Researcher: The target is a DUF6389 family protein from Microbacteriaceae.

Target sequence: MDHTEYQSAVLTVLDGATTASSACVAAIHRATVNAGADVLIEVFVDQDVEGPFSVWVRFEGDHAVALDRELGDERELFSVIWGEEGWEPPVPPRPAGWSRQRLTEAIVAAVAAWVGPLIPAGTPAVHWEVAPHDGIVDGIAVGPVTA

Starting binder: MSEEERKYEAISEETFEELLEALLELMGNGAGYLESFNYAKEKTGLSLKYANKLFKKVRRAAYYVQRLRREAEEAQ

Predicted starting complex, target first:
Amino acid sequence: MDHTEYQSAVLTVLDGATTASSACVAAIHRATVNAGADVLIEVFVDQDVEGPFSVWVRFEGDHAVALDRELGDERELFSVIWGEEGWEPPVPPRPAGWSRQRLTEAIVAAVAAWVGPLIPAGTPAVHWEVAPHDGIVDGIAVGPVTA
Amino acid sequence: MSEEERKYEAISEETFEELLEALLELMGNGAGYLESFNYAKEKTGLSLKYANKLFKKVRRAAYYVQRLRREAEEAQ
Repeated sequence: MDHTEYQSAVLTVLDGATTASSACVAAIHRATVNAGADVLIEVFVDQDVEGPFSVWVRFEGDHAVALDRELGDERELFSVIWGEEGWEPPVPPRPAGWSRQRLTEAIVAAVAAWVGPLIPAGTPAVHWEVAPHDGIVDGIAVGPVTA
Repeated sequence: MSEEERKYEAISEETFEELLEALLELMGNGAGYLESFNYAKEKTGLSLKYANKLFKKVRRAAYYVQRLRREAEEAQ
């Protein structure tokens, strides 16, 4: 499976969570508009070769701790759990020969492509970024940008 | 509230800190998601549904602790 095929498969999995995650993104967006806080969308890719990951929001800036507490569980945009028939939702396995770095890069790119359209337009200029939890690859800026 | 849900609440409250410490050690030794999850499920005796509910919370806390430790080291 090449990079494009894997990233598209991950995006398809993420699309299954869009309705619930859109509500969470809307709540996060309202919180950042009110406080002027930057948004870091963290991607947690485990060491497992099967490629489970989760996506969680952290705020940055003067009000970050209070916003993290206020939003609580609404900051979790996506997760994979181990269910009766395996991973729920099913995730594409890590392609043969891929490093964890390559896997993380593809997942971060898929998350960025997924979440960007969910962020409401017309927001004040705050920074939204999708990045791996551990910094193994660079983050990707997402969301609206004002002049 | 079901009897299983009540059992979950009691076990969750009683074991959370012990599981967090164990998970941090496992992750530090290179354990992946499934090894860590199986440990938590066996330790608590919870059904698959409730073991997942508990493990998600413990794992999120573990990632938070790891980040705070990393940030504290960088601030020195």

Modeller: All structures and outcomes here are computed predictions, not measurements.

Researcher: Can you tell me whether the binder mutation L34F damages the interface?

Modeller: Yes, predicted binding suffers. L34, in the binder's third helix, rests against target W82 and W87. Phenylalanine may be too bulky there, but the mutant has no reliable pose to confirm that.

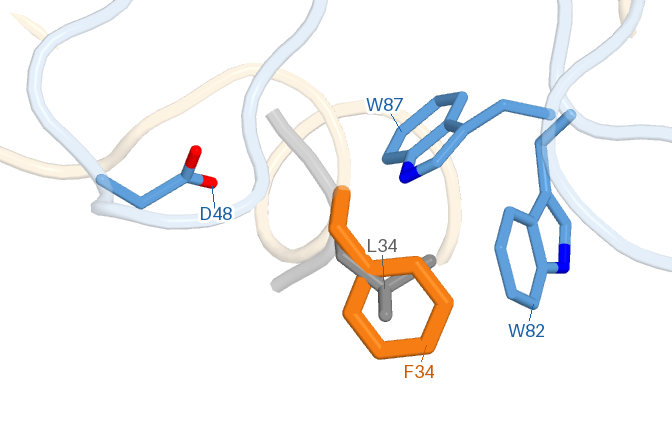
L34F beside target D48, W82 and W87, with the old side chain gray, the new one orange and target residues blue. Here and below, any dashes link polar atoms that lie close in one sampled model; only those that persist from model to model count as bonds in the text.

Researcher: Would ordering G30P/K56M give me a better binder?

Modeller: No, a far worse one is predicted. The binder's loop residue G30 grazes target Q47, while K56, in helix 4, forms a salt bridge with target E76 and touches I81. A stiffened loop or the lost charge could be responsible, though the mutant's placement is uncertain.

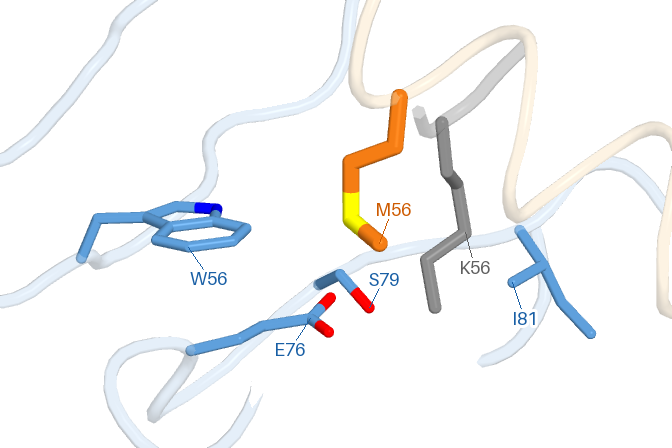
K56M with target W56, E76, S79 and I81.

Researcher: Tell me whether Y63F affects binding.

Modeller: It doesn't appear to in the predictions, so Y63 stays. Either ring at this helix 4 position lies against target F44 and H133. The tyrosine's hydrogen bond to target D46 disappears, suggesting that the hydroxyl adds little here.

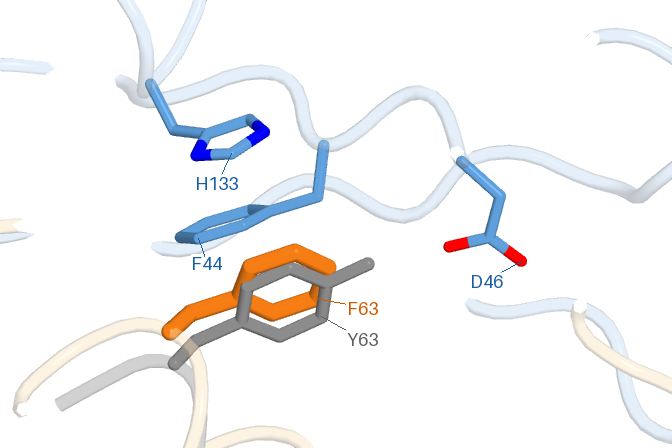
Y63F with target F44, D46 and H133.

Researcher: Does G32N damage the interface?

Modeller: No, predicted binding holds, but without a gain G32 stays. The loop asparagine fits more closely against target D48, while binder Y33 loses its backbone hydrogen bond to that residue. The two effects may cancel.

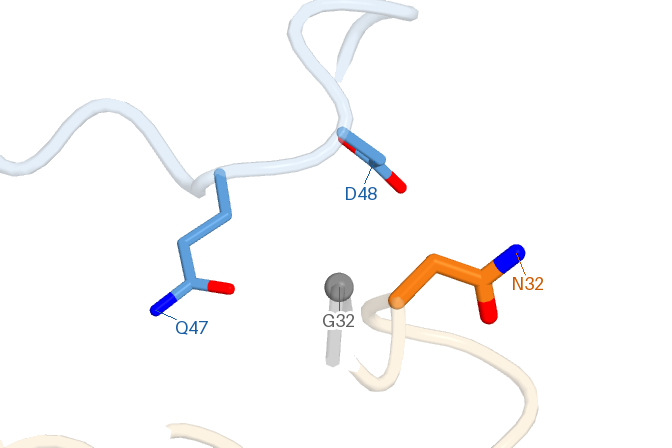
G32N with target Q47 and D48.

Researcher: Would Y33L/L34M give me a better binder than I have now?

Modeller: No, a worse one is expected, with no dependable pose. In helix 3, Y33 contacts target D46, P52 and W87 and hydrogen-bonds to the V80 backbone. Leucine lacks both ring and hydroxyl, although changing L34 beside the target's tryptophans could also contribute.

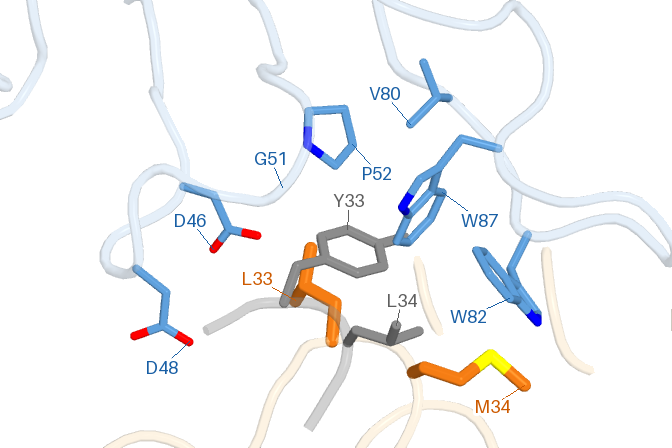
Y33L/L34M with target D46, P52, V80, W82 and W87.

Researcher: Tell me whether R60M changes how the binder binds.

Modeller: It seems to: predicted binding improves, making this the current lead. R60, in helix 4, touches target W56 and forms a salt bridge with D73. Methionine gives up that bridge but reaches both target F44 and W56, so a flexible hydrophobic chain probably suits this aromatic patch. The gain comes despite losses elsewhere, including binder R67's salt bridge to target E42.

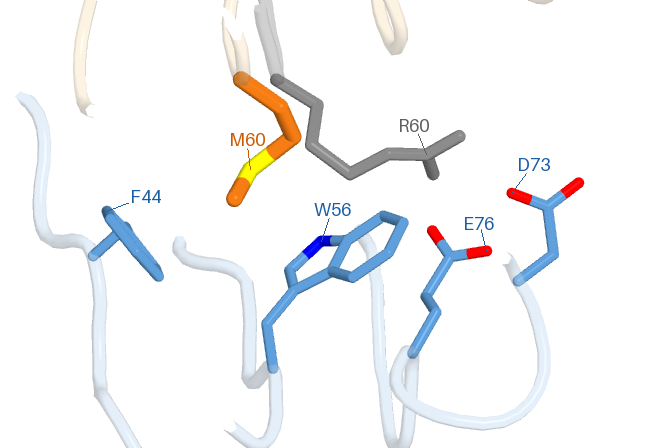
R60M with target F44, W56, D73 and E76.

Researcher: Does adding Y33W/N38K damage the interface?

Modeller: No, predicted binding benefits greatly, and both mutations join the current lead. W33 keeps the tyrosine's contacts with target D46 and W87 and adds F44, P52, F53, S54 and V80. Its backbone hydrogen bond moves from target D48 to D46, and binder A31 gains one to target Q47, while binder R59 loses its salt bridge to target D46. Position 38 makes no lasting contact either way, so the larger ring filling a pocket is the likelier cause, though it isn't tested alone.

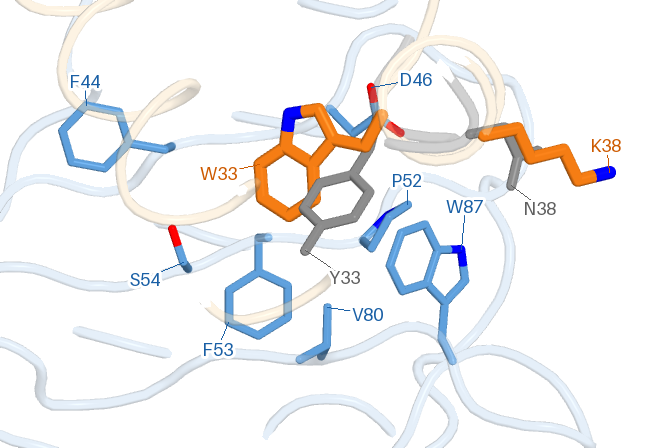
Y33W/N38K with target F44, D46, P52, F53, S54, V80 and W87.

Researcher: Would ordering M27Q/W33I get me a better binder?

Modeller: No, a much worse one is predicted. Isoleucine retains target D46, P52 and W87 but loses the rest of the pocket, and the binder shifts. In helix 2, position 27 loses its backbone hydrogen bond to target Q47. An underfilled pocket is plausible, but either mutation may contribute.

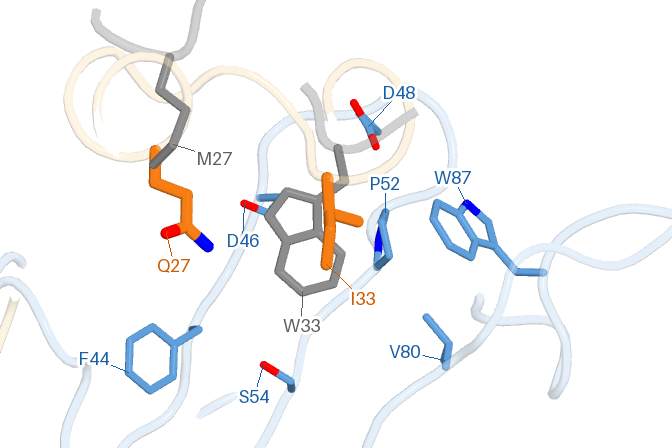
M27Q/W33I with target F44, D46, P52, V80 and W87.

Researcher: Tell me whether L48R/R59Q affects binding.

Modeller: It seems to: modelled binding improves, and this becomes the current lead. Both positions lie in helix 4. L48 only brushes target W82, G83 and E84, whereas arginine settles against them, perhaps helped by its reach and its positive charge near E84. Q59 gives up a faint contact with target S54. Elsewhere, binder Y63 gains a backbone hydrogen bond to target H133. The mutations' shares can't be separated.

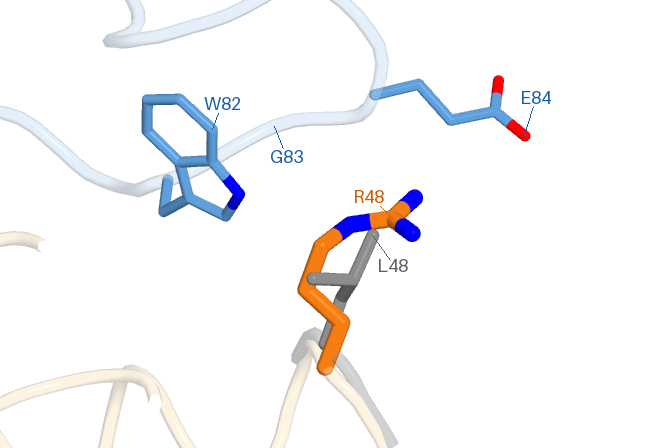
L48R with target W82, G83 and E84.

Researcher: Can you tell me whether M60P harms the interface?

Modeller: Yes, predicted binding suffers badly. Proline still touches target W56 but no longer reaches F44. It also lacks the backbone NH that a helix uses for hydrogen bonding, so it may distort helix 4.

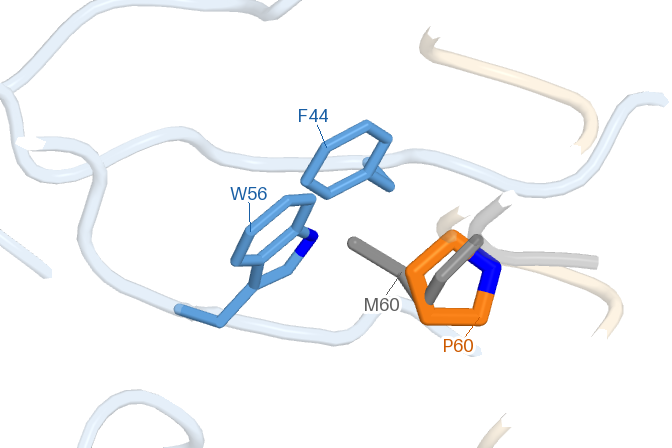
M60P with target F44 and W56.

Researcher: Would G32E/R48L be a better binder than the current lead?

Modeller: No, it is predicted to be far worse. E32 puts a negative charge beside target D48, and binder A31 loses its hydrogen bond to target Q47. L48 keeps target G83 and E84 but lets go of W82. Repulsion and poorer packing may both count.

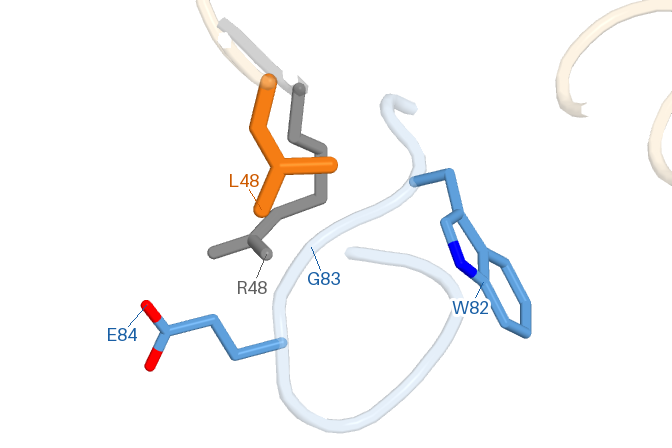
R48L with target W82, G83 and E84.

Researcher: Tell me whether R67V affects binding.

Modeller: It seems to: computed binding weakens sharply. R67, in helix 4, lies against target R58 despite their like charges, while valine only skims target E42, R58 and H133. Binder R70 also loses contact with target D134. Reach may matter more here than relieving repulsion.

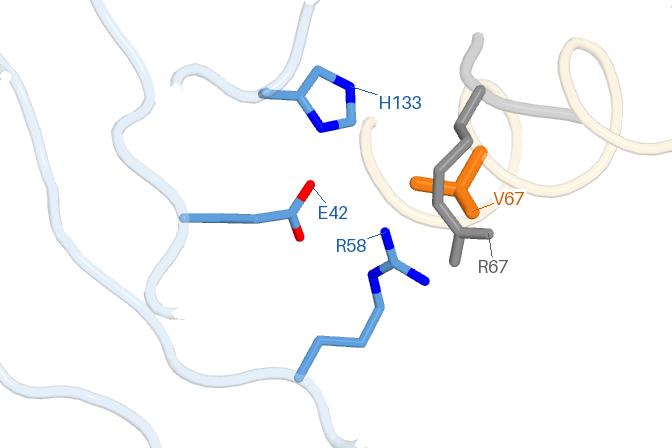
R67V with target E42, R58 and H133.

Researcher: Does M27H/N52T damage the interface?

Modeller: Yes, a large loss of binding is predicted. H27 gains a backbone hydrogen bond to target Q47. In helix 4, T52 still touches target I81 but loses asparagine's hydrogen bond to the W82 backbone. That bond may anchor this target loop, though histidine could share the blame.

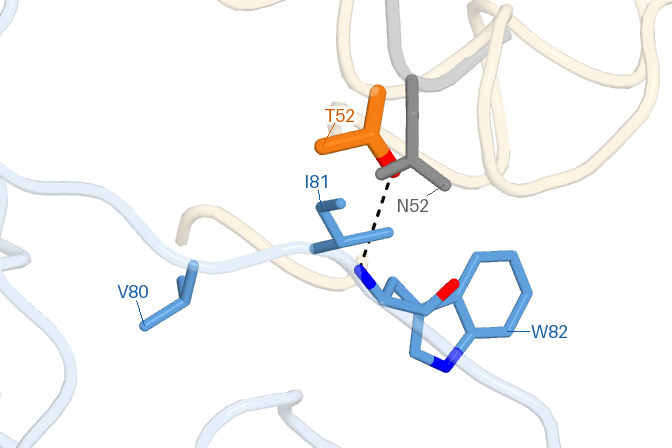
N52T with target V80, I81 and W82.

Researcher: Would ordering G30L/R70I give me a better binder?

Modeller: No, a far worse one is expected. R70, late in helix 4, contacts target H133 and D134 and hydrogen-bonds to the H133 backbone, which isoleucine's side chain cannot do. Replacing G30 may also strain the binder's loop. The mutant cannot be placed reliably, so both explanations are tentative.

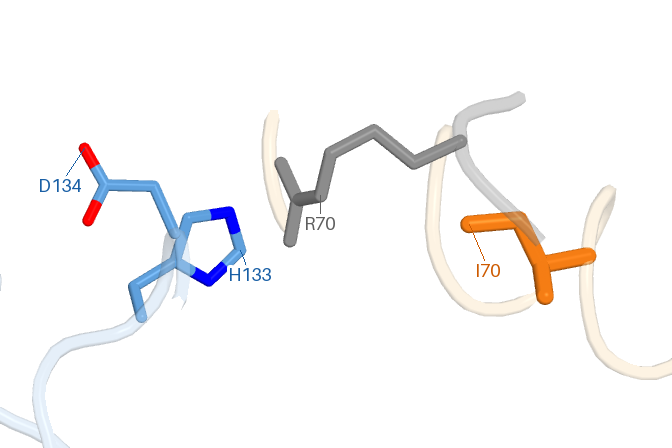
R70I, laid onto the earlier design's pose, with target H133 and D134.

Researcher: Tell me whether R48M/Y63M changes binding.

Modeller: It seems to: predicted binding drops steeply. M48 keeps target W82 but loses G83 and E84. M63 still meets target F44 and H133, without the backbone hydrogen bond to H133. Losing the charge at 48, the ring at 63, or both could explain it.

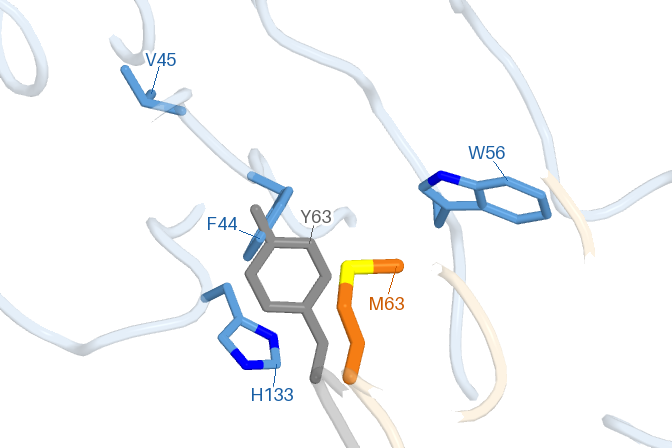
Y63M with target F44, V45, W56 and H133.

Researcher: Can you tell me whether W33Y/N52H damages the interface?

Modeller: Yes, modelled binding suffers greatly. Y33 keeps the backbone hydrogen bond to target D46, but its packing shrinks to P52 and W87. H52 preserves the bond to the target's W82 backbone, which points toward the emptier pocket as the cause without clearing histidine.

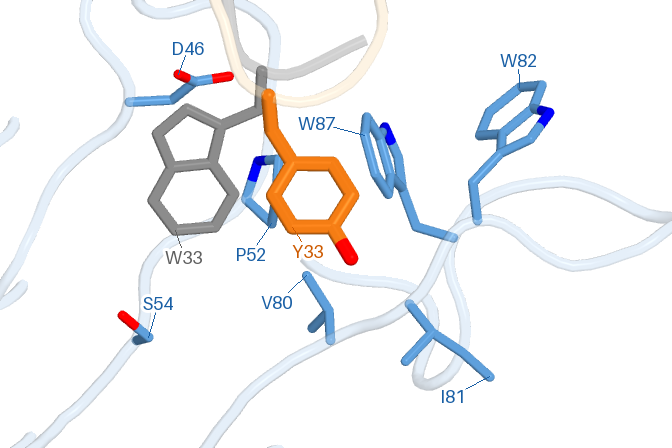
W33Y with target D46, P52, S54, V80 and W87.

Researcher: Would M60W/Y63S give me a better binder?

Modeller: No, a much worse one is predicted. W60 keeps target F44 and W56 and adds R58 and R75. S63 stays against target F44 and H133 but loses the backbone hydrogen bond. These contacts hardly explain so large a drop; crowding at 60 or the missing ring at 63 might.

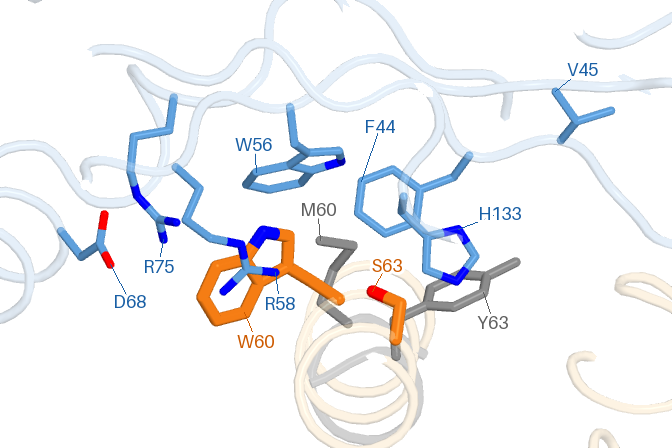
M60W/Y63S with target F44, W56, R58, R75 and H133.

Researcher: Tell me whether N52D affects binding.

Modeller: It seems to: predicted binding weakens greatly. Aspartate stays against target I81 but loses the hydrogen bond to the W82 backbone, and binder R48 loses contact with target W82. The shapes are so similar that the likely cause is trading a hydrogen-bond donor for a negative charge near an acidic loop.

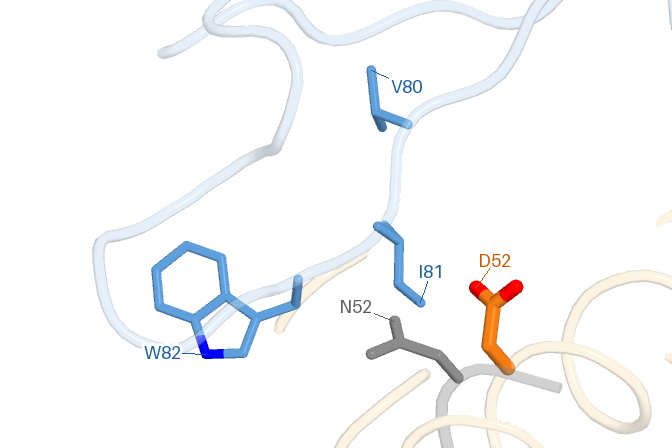
N52D with target V80, I81 and W82.

Researcher: Which design is best overall?

Modeller: The one carrying Y33W/N38K/L48R/R59Q/R60M, which has a confidently modelled interface and is predicted to bind far better than the start.

Its sequence: MSEEERKYEAISEETFEELLEALLELMGNGAGWLESFKYAKEKTGLSRKYANKLFKKVQMAAYYVQRLRREAEEAQ

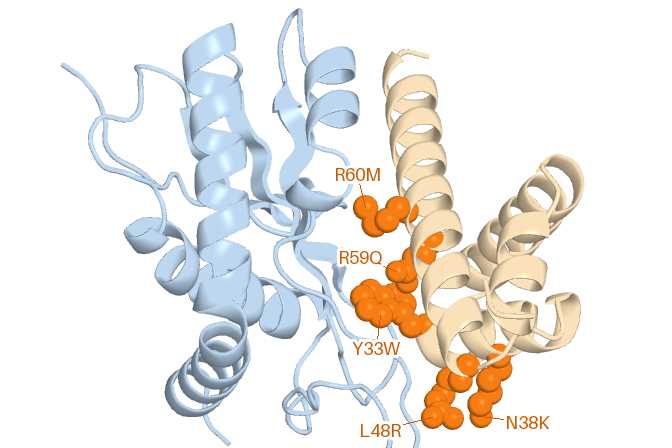
The final complex, with the target pale blue, the binder pale orange and side chains that differ from the start as orange spheres.

Researcher: What does this target want from a binder?

Modeller: The predictions favor tryptophan at binder position 33, filling the pocket around target F44, P52, V80 and W87, and a flexible hydrophobic residue such as methionine at 60, against target F44 and W56. Along the target's loop from I81 to E84, they favor binder L34 and F37 against target W82, arginine at 48, and a neutral hydrogen-bond donor such as asparagine at 52. Further along helix 4, they favor an aromatic ring at 63, with or without its hydroxyl, and long arginines at 67 and 70.

They disfavor phenylalanine at 34, aspartate at 52, proline at 60 and valine at 67. Smaller residues at 33, an acidic residue at 32 and replacements for G30 also look best avoided, although that evidence, like the support for R48 and R70, comes only from paired mutations.